Target, an HPt domain-containing protein: MSTIIDETCLENMQSLLGDQFSDTLEFCLTEFERLENEVKMTINSDLEAATRNAHSLKSNAAQFGAMSLSDVAREIEMALLANEVEKAKAEIDNLSEQVVASKSKLQHWITSSV

Starting binder, a nanobody: EVQLVESGGGLVQPGGSLRLSCAASGRSEDYLFLGWYRQAPGKGRELVAGIIEAFRKTGYADSVKGRFTISRDNAKNTLYLQMNSLRPEDTAVYYCAFQALDDGGDTTELYDYWGQGTLVTVSS

Predicted structure:
């Protein structure tokens, strides 16, 4: 499973946000973890919430170019919308791996692009 | 498909103001980024101002900070750029661009819609 970061997206965000870029990206990385945990916490008991959390993770990840993480979140969202809960649950390990790997690459990008 | 149409460009004297509009029509999309770009003669296209949807933030290039204001009207699907204290170096073709998340295919992809541009000329 590869980890894909769209660096053009990151460059655009850095240009717009200037001094606020690092803080905004760090908040985004915190949101990755929070939303991942919310998907896990709700997927067995509140499918509507799990679907909303997967949707939010898909969008937040794409905002900063974490496209492989966004895609796994999308697969979970689509499975939940189709009422295919076991299919969605089968993707949870991939989601966790993508959160860890995508955070690592984005954090490295911050320290390398100064 | 989404179509973007810019308007509000024209000839203005230094120190003047213009308001650009970008009207979006067609299918409704979930946008991640709404932005204004400009391209001066002989130069590359540069990002001027943008709205970052997921975090409800706006941002500006240093060259326009304090003079330009981006805003939107969601009910009308319209993006605005208020340009004040215009300078000759602001002369350019201005483009709006909306970036959508395309999640209908095999993978999640970013897709850009562009307008045709509106010319702003700042000259005495």

The site is mostly helical. It runs from a hydrophobic patch (the target's Met13, Leu16, Leu17, Phe27 and Phe64), past Asn60, Ala62 and Gln63, to a charged region around Lys58, Asp71 and Arg74. The binder's CDR2 loop covers much of the patch, CDR1 sits near the middle, and CDR3 reaches the charges. Numbering is sequential along each chain, not by an antibody scheme.

All structures and binding effects here are model predictions, not experimental findings. Each candidate swaps binder residues in the reference, the best design so far, and the residues they touch belong to the target.

## Candidate 1: positions 54 and 108

The swaps are alanine 54 to leucine and threonine 108 to valine. Ala54 lies against Asn60 and Gln63, and Thr108 hydrogen-bonds to Asp71. Does this variant improve binding?

Prediction: Yes, and it becomes the reference. Leu54 keeps both neighbours but loses a backbone hydrogen bond to Gln63. Val108 gives up the hydroxyl's bond to Asp71, keeps the backbone one, and adds contact with Ser70 and Arg74. Broader packing may outweigh the lost bonds, though either swap could be responsible.

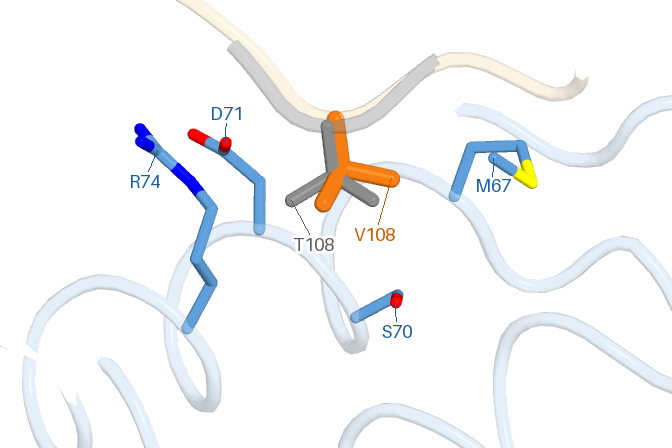
Threonine 108 to valine beside Ser70, Asp71 and Arg74, with the old side chain gray, the new one orange and target residues blue. Dashes in these pictures mark polar contacts in a single prediction; the text goes by what most predictions agree on, which may be fewer bonds.

## Candidate 2: positions 105 and 108

Glycine 105 to serine comes with valine 108 to threonine. Gly105 bonds to Arg74 through its backbone, and Val108 rests on Ser70, Asp71 and Arg74. In your opinion, does affinity go up or down?

Prediction: Down, so the reference stays. Ser105 keeps the backbone bond. Thr108 recovers its side-chain bond to Asp71 and meets Met67, but leaves Ser70 and Arg74. This again suggests that packing matters at 108, although the serine may contribute.

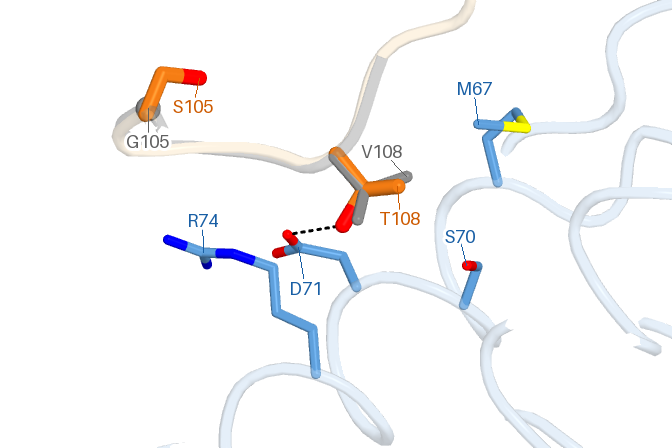
Valine 108 to threonine and glycine 105 to serine, with the target's Met67, Ser70, Asp71 and Arg74.

## Candidate 3: positions 33 and 105

Here the swaps are phenylalanine 33 to valine and glycine 105 to threonine. Phe33 covers Met13 and Leu16, while Gly105 has its backbone bond to Arg74. Does the pair favour binding or disfavour it?

Prediction: It favours binding, and both swaps carry forward. Val33 only grazes the target, and Thr105 retains the bond. The binder's Ile52 now reaches Leu16 and its Leu110 reaches Cys9, though Asp103 loses a backbone bond to Arg74. Removing the ring may let neighbours settle closer, but neither swap is tested alone.

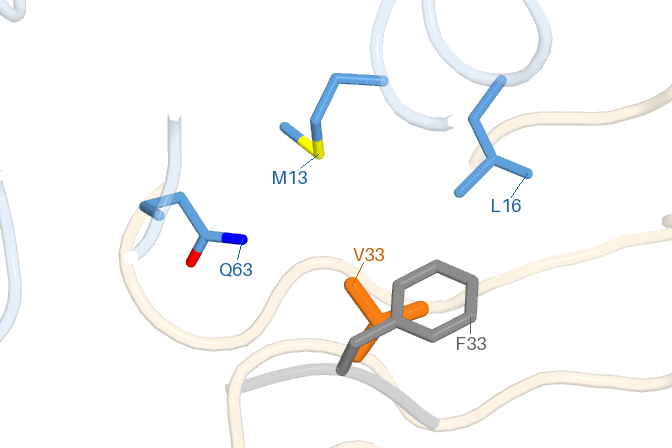
Phenylalanine 33 to valine, near the target's Met13, Leu16 and Gln63.

## Candidate 4: positions 32 and 108

Take leucine 32 to glycine with valine 108 to methionine. Leu32 sits on Ala62 and Gln63, and Val108 nestles among Met67, Ser70, Asp71 and Arg74. Is this an improvement in binding?

Prediction: No, a large regression. Gly32 offers only a backbone bond to Gln63, and Met108 touches just Met67. Losing close packing in two places probably explains the drop.

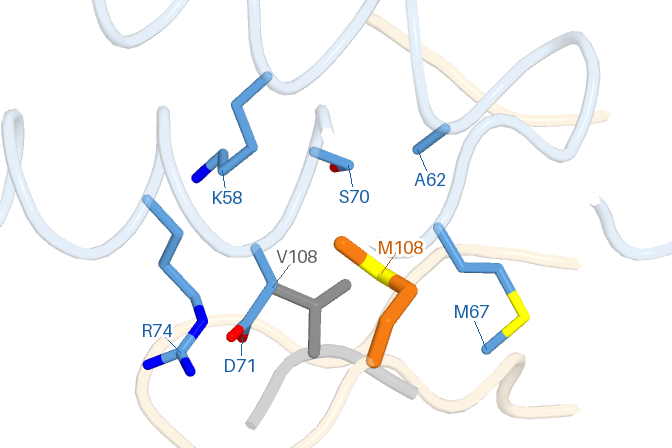
Valine 108 to methionine, with the target's Met67, Ser70, Asp71 and Arg74.

## Candidate 5: positions 57 and 103

The swaps are lysine 57 to glutamine and aspartate 103 to asparagine. Lys57 lies along Leu17 and Thr24 and hydrogen-bonds to Gln20. Asp103 forms a salt bridge with Lys58, touches Arg74 and sits near the like-charged Glu77. Which way does affinity move?

Prediction: Down, and steeply. The binder has no reliable modelled placement, so its contacts cannot be read. Neutral asparagine cannot form the salt bridge, a plausible cause, but the glutamine may share the blame.

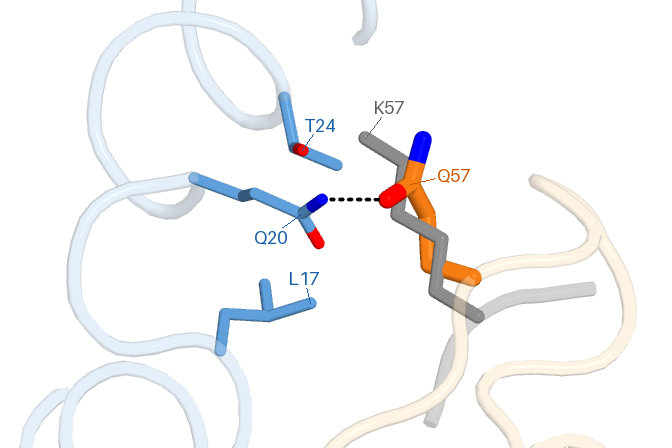
Lysine 57 to glutamine, with the target's Leu17, Gln20 and Thr24.

## Candidate 6: positions 52 and 55

Isoleucine 52 to valine joins phenylalanine 55 to tyrosine. Ile52 contacts Met13, Leu16, Leu17 and Gln63, and Phe55 sits among Thr24, Phe27, Cys28, Gln63 and Phe64. Is binding favoured or disfavoured?

Prediction: Favoured, making this the new reference. Val52 keeps the same partners. Tyr55 loses Cys28 but gains a hydrogen bond to Asn60, and the binder's Thr58 backbone replaces Lys57 in bonding to Gln20. A ring with a polar tip seems suited to this hydrophobic pocket with a polar edge, though the valine may also help.

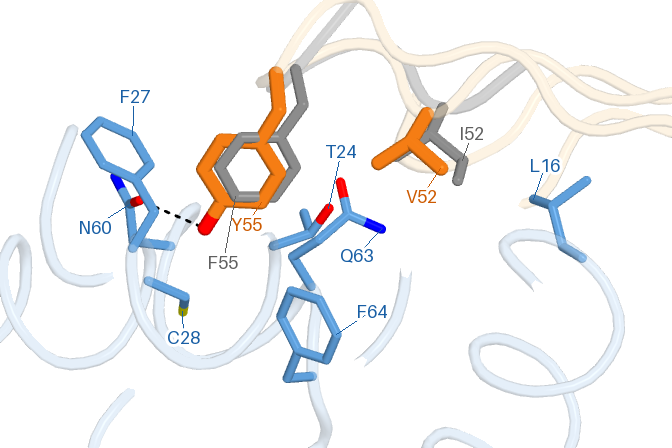
Phenylalanine 55 to tyrosine and isoleucine 52 to valine, with the target's Leu16, Phe27, Asn60 and Phe64.

## Candidate 7: positions 107 and 109

The swaps are threonine 107 to proline and glutamate 109 to threonine. Thr107 hydrogen-bonds to Asp71, and Glu109 just brushes Met67. Does this variant bind better?

Prediction: No; binding is about the same, and the reference stays. Pro107 rests against Asp71, while Thr109 remains peripheral. The binder's Asp106 gains a salt bridge with Arg74 but approaches the acidic Asp71 and Glu75, so gains and losses may cancel.

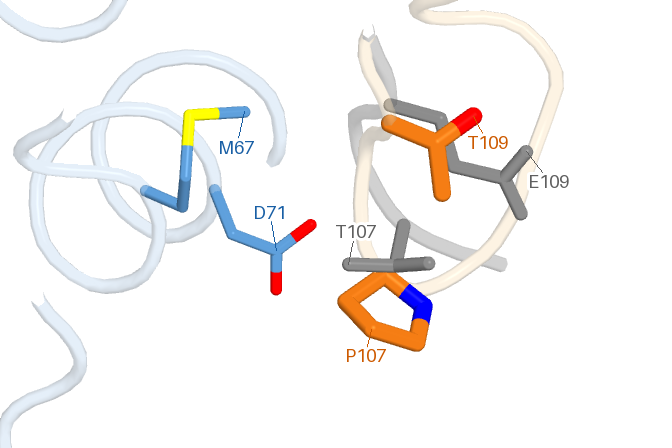
Threonine 107 to proline and glutamate 109 to threonine, with the target's Met67 and Asp71.

## Candidate 8: positions 57 and 109

Now lysine 57 to valine accompanies glutamate 109 to threonine. Lys57 leans on Leu17 and Thr24, and Glu109 skims Met67. Would you expect affinity to rise or fall?

Prediction: Neither, it seems. Val57 meets Leu17 and Gln20, and Thr109 still hardly reaches the target. Neither charge appears essential, which points toward the loss of Asp103 as the trouble in candidate 5.

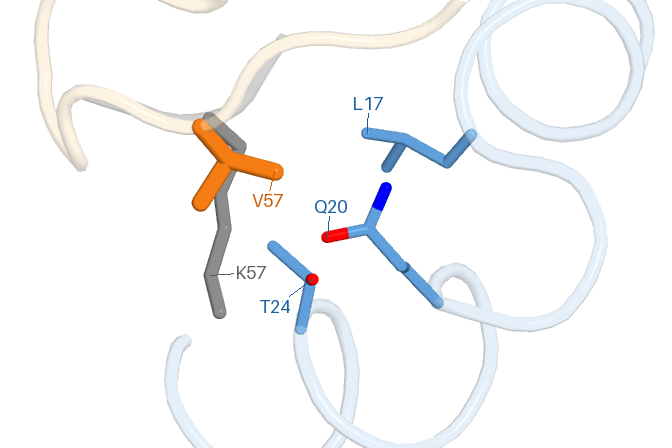
Lysine 57 to valine, beside the target's Leu17, Gln20 and Thr24.

## Candidate 9: positions 57 and 107

Lysine 57 to valine is paired with threonine 107 to proline. The old residues supply contact with Leu17 and Thr24, and a hydrogen bond to Asp71, respectively. Does this favour binding or disfavour it?

Prediction: Neither, apparently. Val57 holds on to Leu17, and Pro107 lies against Asp71. Simple packing seems an adequate substitute at both positions.

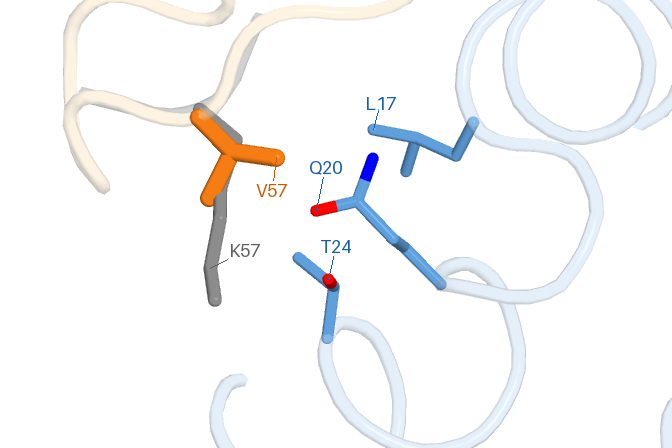
Lysine 57 to valine, with Leu17, Gln20 and Thr24 of the target.

## Candidate 10: positions 56 and 107

The swaps are arginine 56 to glycine and threonine 107 to proline. Arg56 has no lasting contact with the target, while Thr107 bonds to Asp71. Is binding improved?

Prediction: No; it is neither better nor worse. Gly56 also stays clear of the target, and Pro107 again meets Asp71. The arginine probably contributes little to the interface.

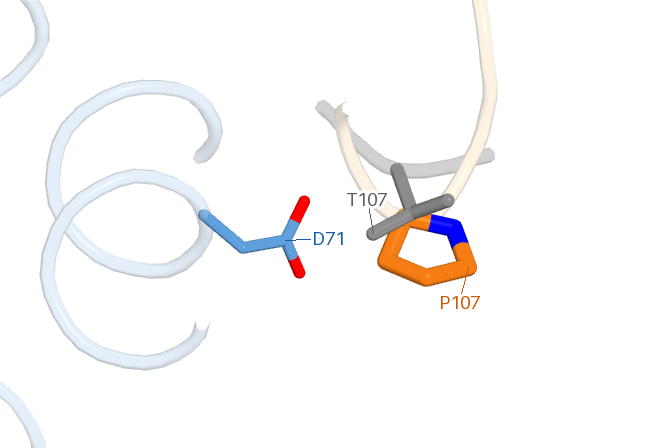
Threonine 107 to proline, next to the target's Asp71.

## Candidate 11: positions 101 and 109

Consider leucine 101 to isoleucine with glutamate 109 to threonine. Leu101 presses against Lys58 and Ala62, and Glu109 is at the fringe of Met67. Do these push affinity up or down?

Prediction: In neither direction, it seems. Ile101 keeps Ala62 and trades Lys58 for Ser59, while Thr109 stays at the fringe. A similarly sized hydrophobic side chain appears to serve equally well at 101.

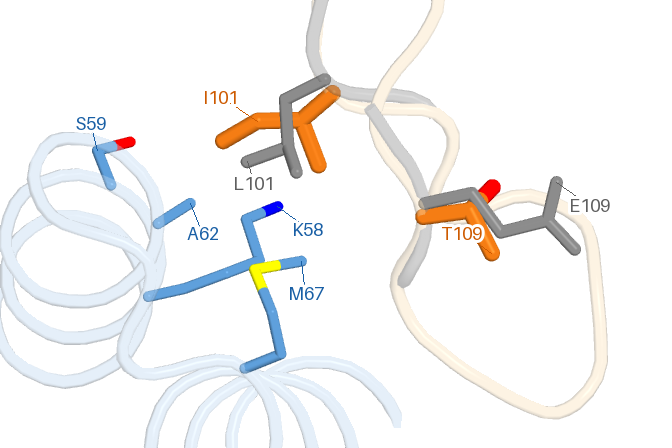
Leucine 101 to isoleucine and glutamate 109 to threonine, with the target's Lys58, Ser59, Ala62 and Met67.

## Candidate 12: positions 55 and 57

The swaps are tyrosine 55 to tryptophan and lysine 57 to asparagine. Tyr55 fills the pocket at Phe27 and Phe64 and bonds to Asn60, while Lys57 touches Leu17 and Thr24. Is binding favoured or disfavoured?

Prediction: Disfavoured, so neither swap is kept. Trp55 adds Cys28 but lacks the Asn60 bond. Asn57 keeps Leu17 and bonds to Gln20. Since 57 tolerates valine, the missing tyrosine hydroxyl is the likelier cause, though this is unproven.

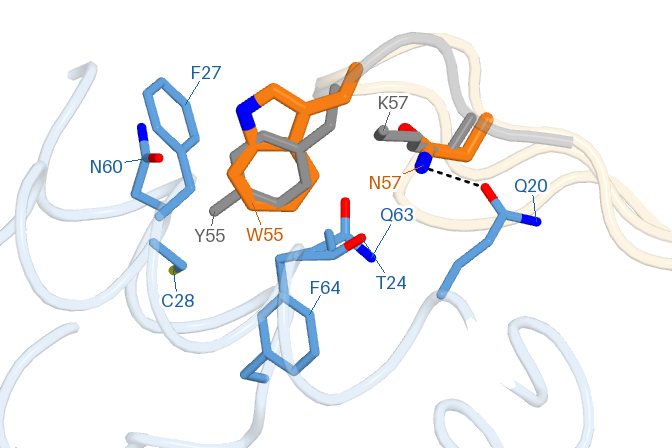
Tyrosine 55 to tryptophan and lysine 57 to asparagine, with the target's Gln20, Phe27, Asn60 and Phe64.

## Candidate 13: positions 32 and 103

Leucine 32 to glutamate comes with aspartate 103 to isoleucine. Leu32 covers Ala62 and Gln63. Asp103 pairs with Lys58 and, in this reference, bonds to Arg74 through its backbone. Does this variant represent an improvement?

Prediction: No, a severe regression. Glu32 scarcely reaches Ser59 and Gln63, and Ile103 has no stable partner. Stripping away both hydrophobic cover and a salt bridge likely accounts for it.

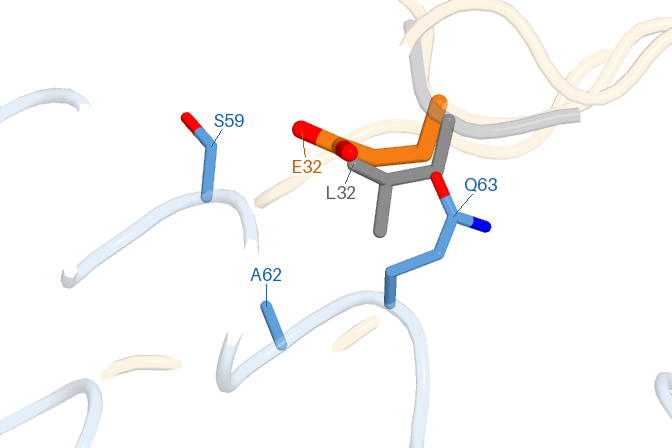
Leucine 32 to glutamate, near the target's Ser59, Ala62 and Gln63.

## Candidate 14: positions 57 and 104

The swaps are lysine 57 to valine and glycine 104 to glutamate. Lys57 contacts Leu17 and Thr24, and the Gly104 backbone bonds to Arg74. What is your view: higher affinity or lower?

Prediction: Much the same. Val57 retains Leu17. Glu104 loses the backbone bond and only grazes Arg74, forming no salt bridge. An opposite charge nearby is apparently not enough to help.

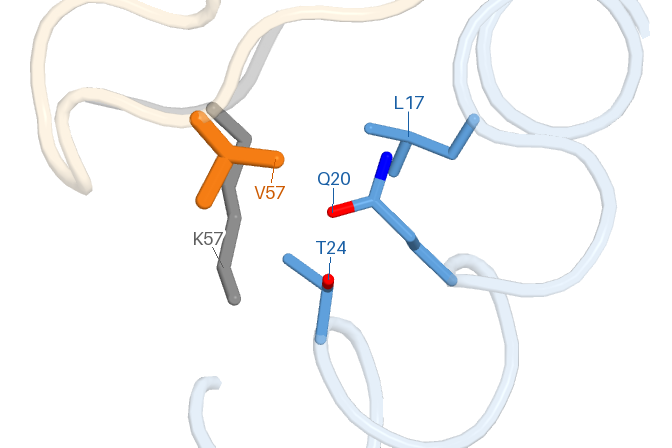
Lysine 57 to valine, alongside the target's Leu17, Gln20 and Thr24.

## Candidate 15: positions 101 and 110

Take leucine 101 to arginine with leucine 110 to isoleucine. Leu101 rests on Lys58 and Ala62, and Leu110 on Cys9 and Met67. Does the pair favour binding or disfavour it?

Prediction: It disfavours binding. Arg101 bonds to Ser59 but leaves Ala62 and brings a positive charge close to Lys58. Ile110 keeps only Met67. Repulsion and thinner packing are both plausible causes.

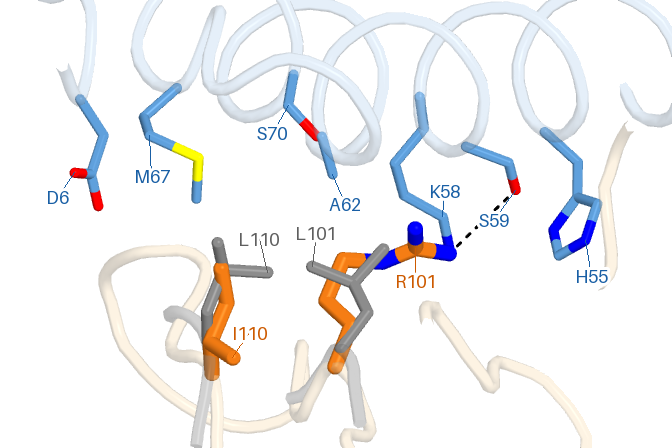
Leucine 101 to arginine and leucine 110 to isoleucine, with the target's Lys58, Ser59, Ala62 and Met67.

## Candidate 16: positions 32 and 103

Here the swaps are leucine 32 to valine and aspartate 103 to tryptophan. Leu32 touches Ala62 and Gln63, while Asp103 engages Lys58 and Arg74. Does binding improve?

Prediction: No, it falls sharply. Val32 holds Gln63, adding a backbone bond, but misses Ala62. Trp103 lies against Lys58 and Arg74 without a salt bridge. Bulk seems a poor substitute for charge, although the shorter side chain at 32 could also be costly.

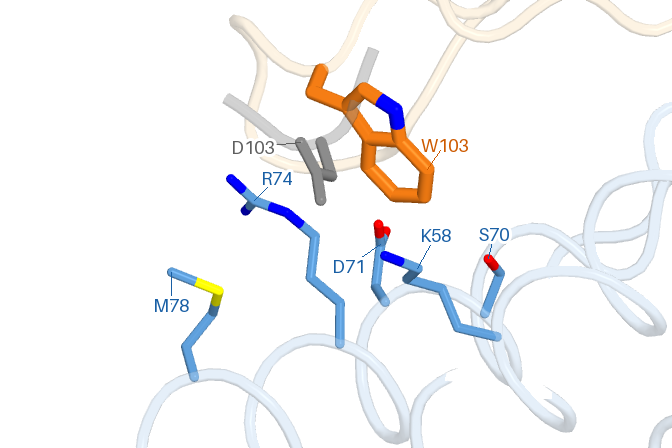
Aspartate 103 to tryptophan, with the target's Lys58 and Arg74.

## Candidate 17: positions 58 and 104

The binder's swaps are threonine 58 to arginine and glycine 104 to arginine. Both old residues hydrogen-bond through the backbone, Thr58 to Gln20 and Gly104 to Arg74. Does affinity go up or down?

Prediction: Neither way, it seems. Arg58 preserves its bond, which needs no particular side chain. Arg104 makes no persistent contact, again suggesting that the bond at 104 is dispensable.

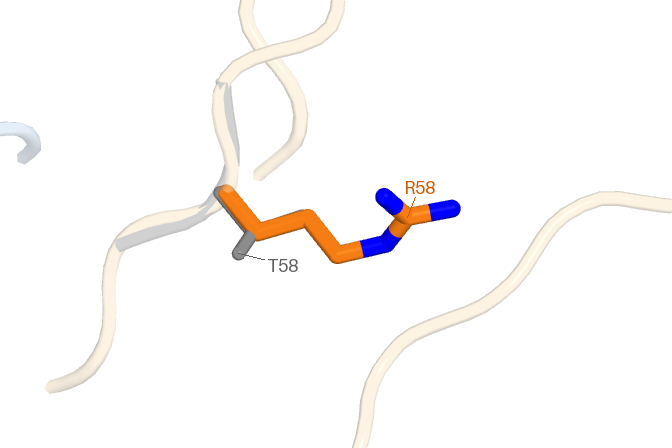
Threonine 58 to arginine, with no target residue close enough to be drawn.

## Candidate 18: positions 55 and 59

Tyrosine 55 to histidine joins glycine 59 to asparagine. Tyr55 contacts Thr24, Phe27, Gln63 and Phe64 and bonds to Asn60, while Gly59 lightly brushes Leu16. Is binding favoured or disfavoured?

Prediction: Strongly disfavoured. His55 gains Cys28 but loses Phe27 and the Asn60 bond. Asn59 settles against Leu16 and bonds to its backbone. The smaller, more polar ring probably fills the pocket poorly, though a cost from replacing the glycine cannot be excluded.

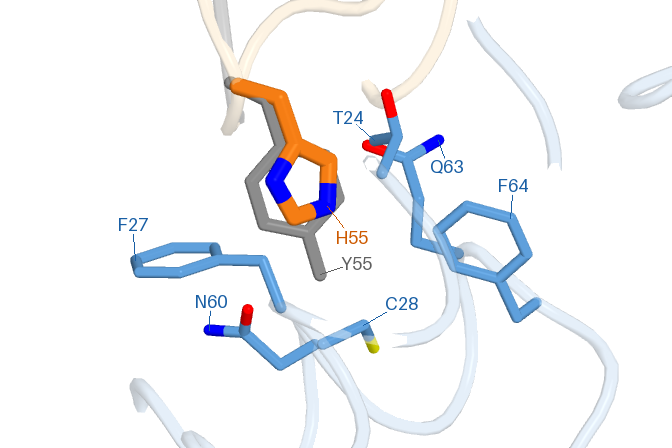
Tyrosine 55 to histidine, among the target's Phe27, Cys28, Asn60 and Phe64.

## Candidate 19: positions 33 and 105

The swaps are valine 33 to methionine and threonine 105 to tyrosine. Val33 skims Met13, Leu16 and Gln63, and the Thr105 backbone bonds to Arg74. Is this an improvement in binding?

Prediction: No, a regression. Tyr105 keeps the bond. Met33 reaches Leu16, while the binder's Val52 loses it. As with phenylalanine, a larger residue at 33 may crowd its neighbour, but the tyrosine could also matter.

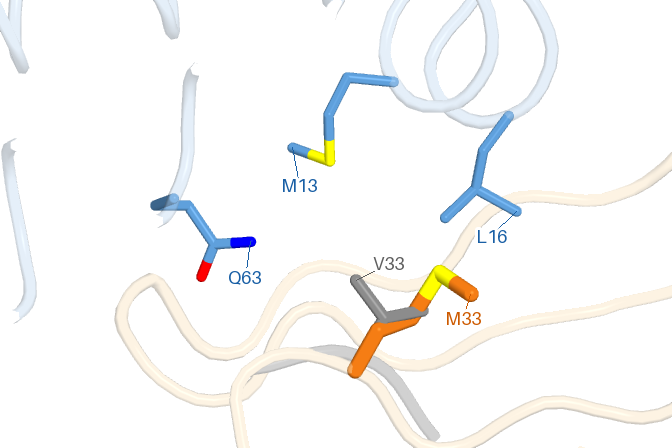
Valine 33 to methionine, near the target's Met13, Leu16 and Gln63.

## What the target wants

The best design is candidate 6: EVQLVESGGGLVQPGGSLRLSCAASGRSEDYLVLGWYRQAPGKGRELVAGIVELYRKTGYADSVKGRFTISRDNAKNTLYLQMNSLRPEDTAVYYCAFQALDDGTDTVELYDYWGQGTLVTVSS

It carries Val33, Val52, Leu54, Tyr55, Thr105 and Val108. Its interface is modelled with confidence, and it is predicted to bind far better than the starting nanobody.

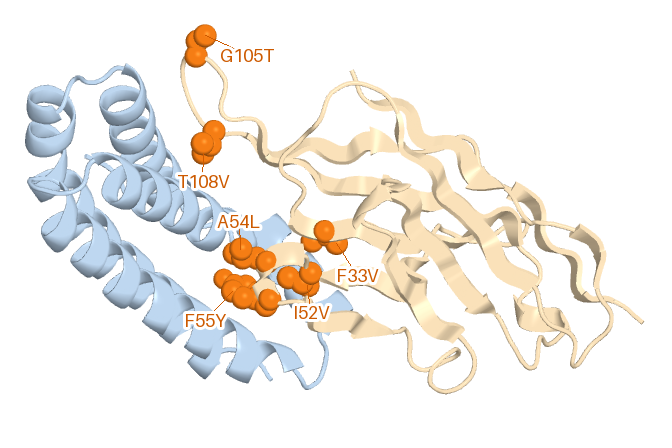
The final complex, with the target pale blue, the binder pale orange and side chains that differ from the start as orange spheres.

Because swaps come in pairs, lessons about single positions are inferences. On the target's hydrophobic patch, the predictions favour tyrosine at binder position 55, reaching both Phe27 and Asn60, with valine at 52 and a small residue at 33. In the middle, they favour leucine at 32 and leucine or isoleucine at 101, covering the target's Ala62. At the charged end, they favour aspartate at 103 to pair with the target's Lys58, compact valine at 108, and leucine at 110 against Cys9 and Met67.

Binder positions 56, 57, 58, 104, 107 and 109 each accept at least one replacement with little predicted effect. The predictions argue against removing the charge at 103, shrinking or charging 32, placing a positive charge at 101, putting histidine or tryptophan at 55, and using methionine or threonine at 108.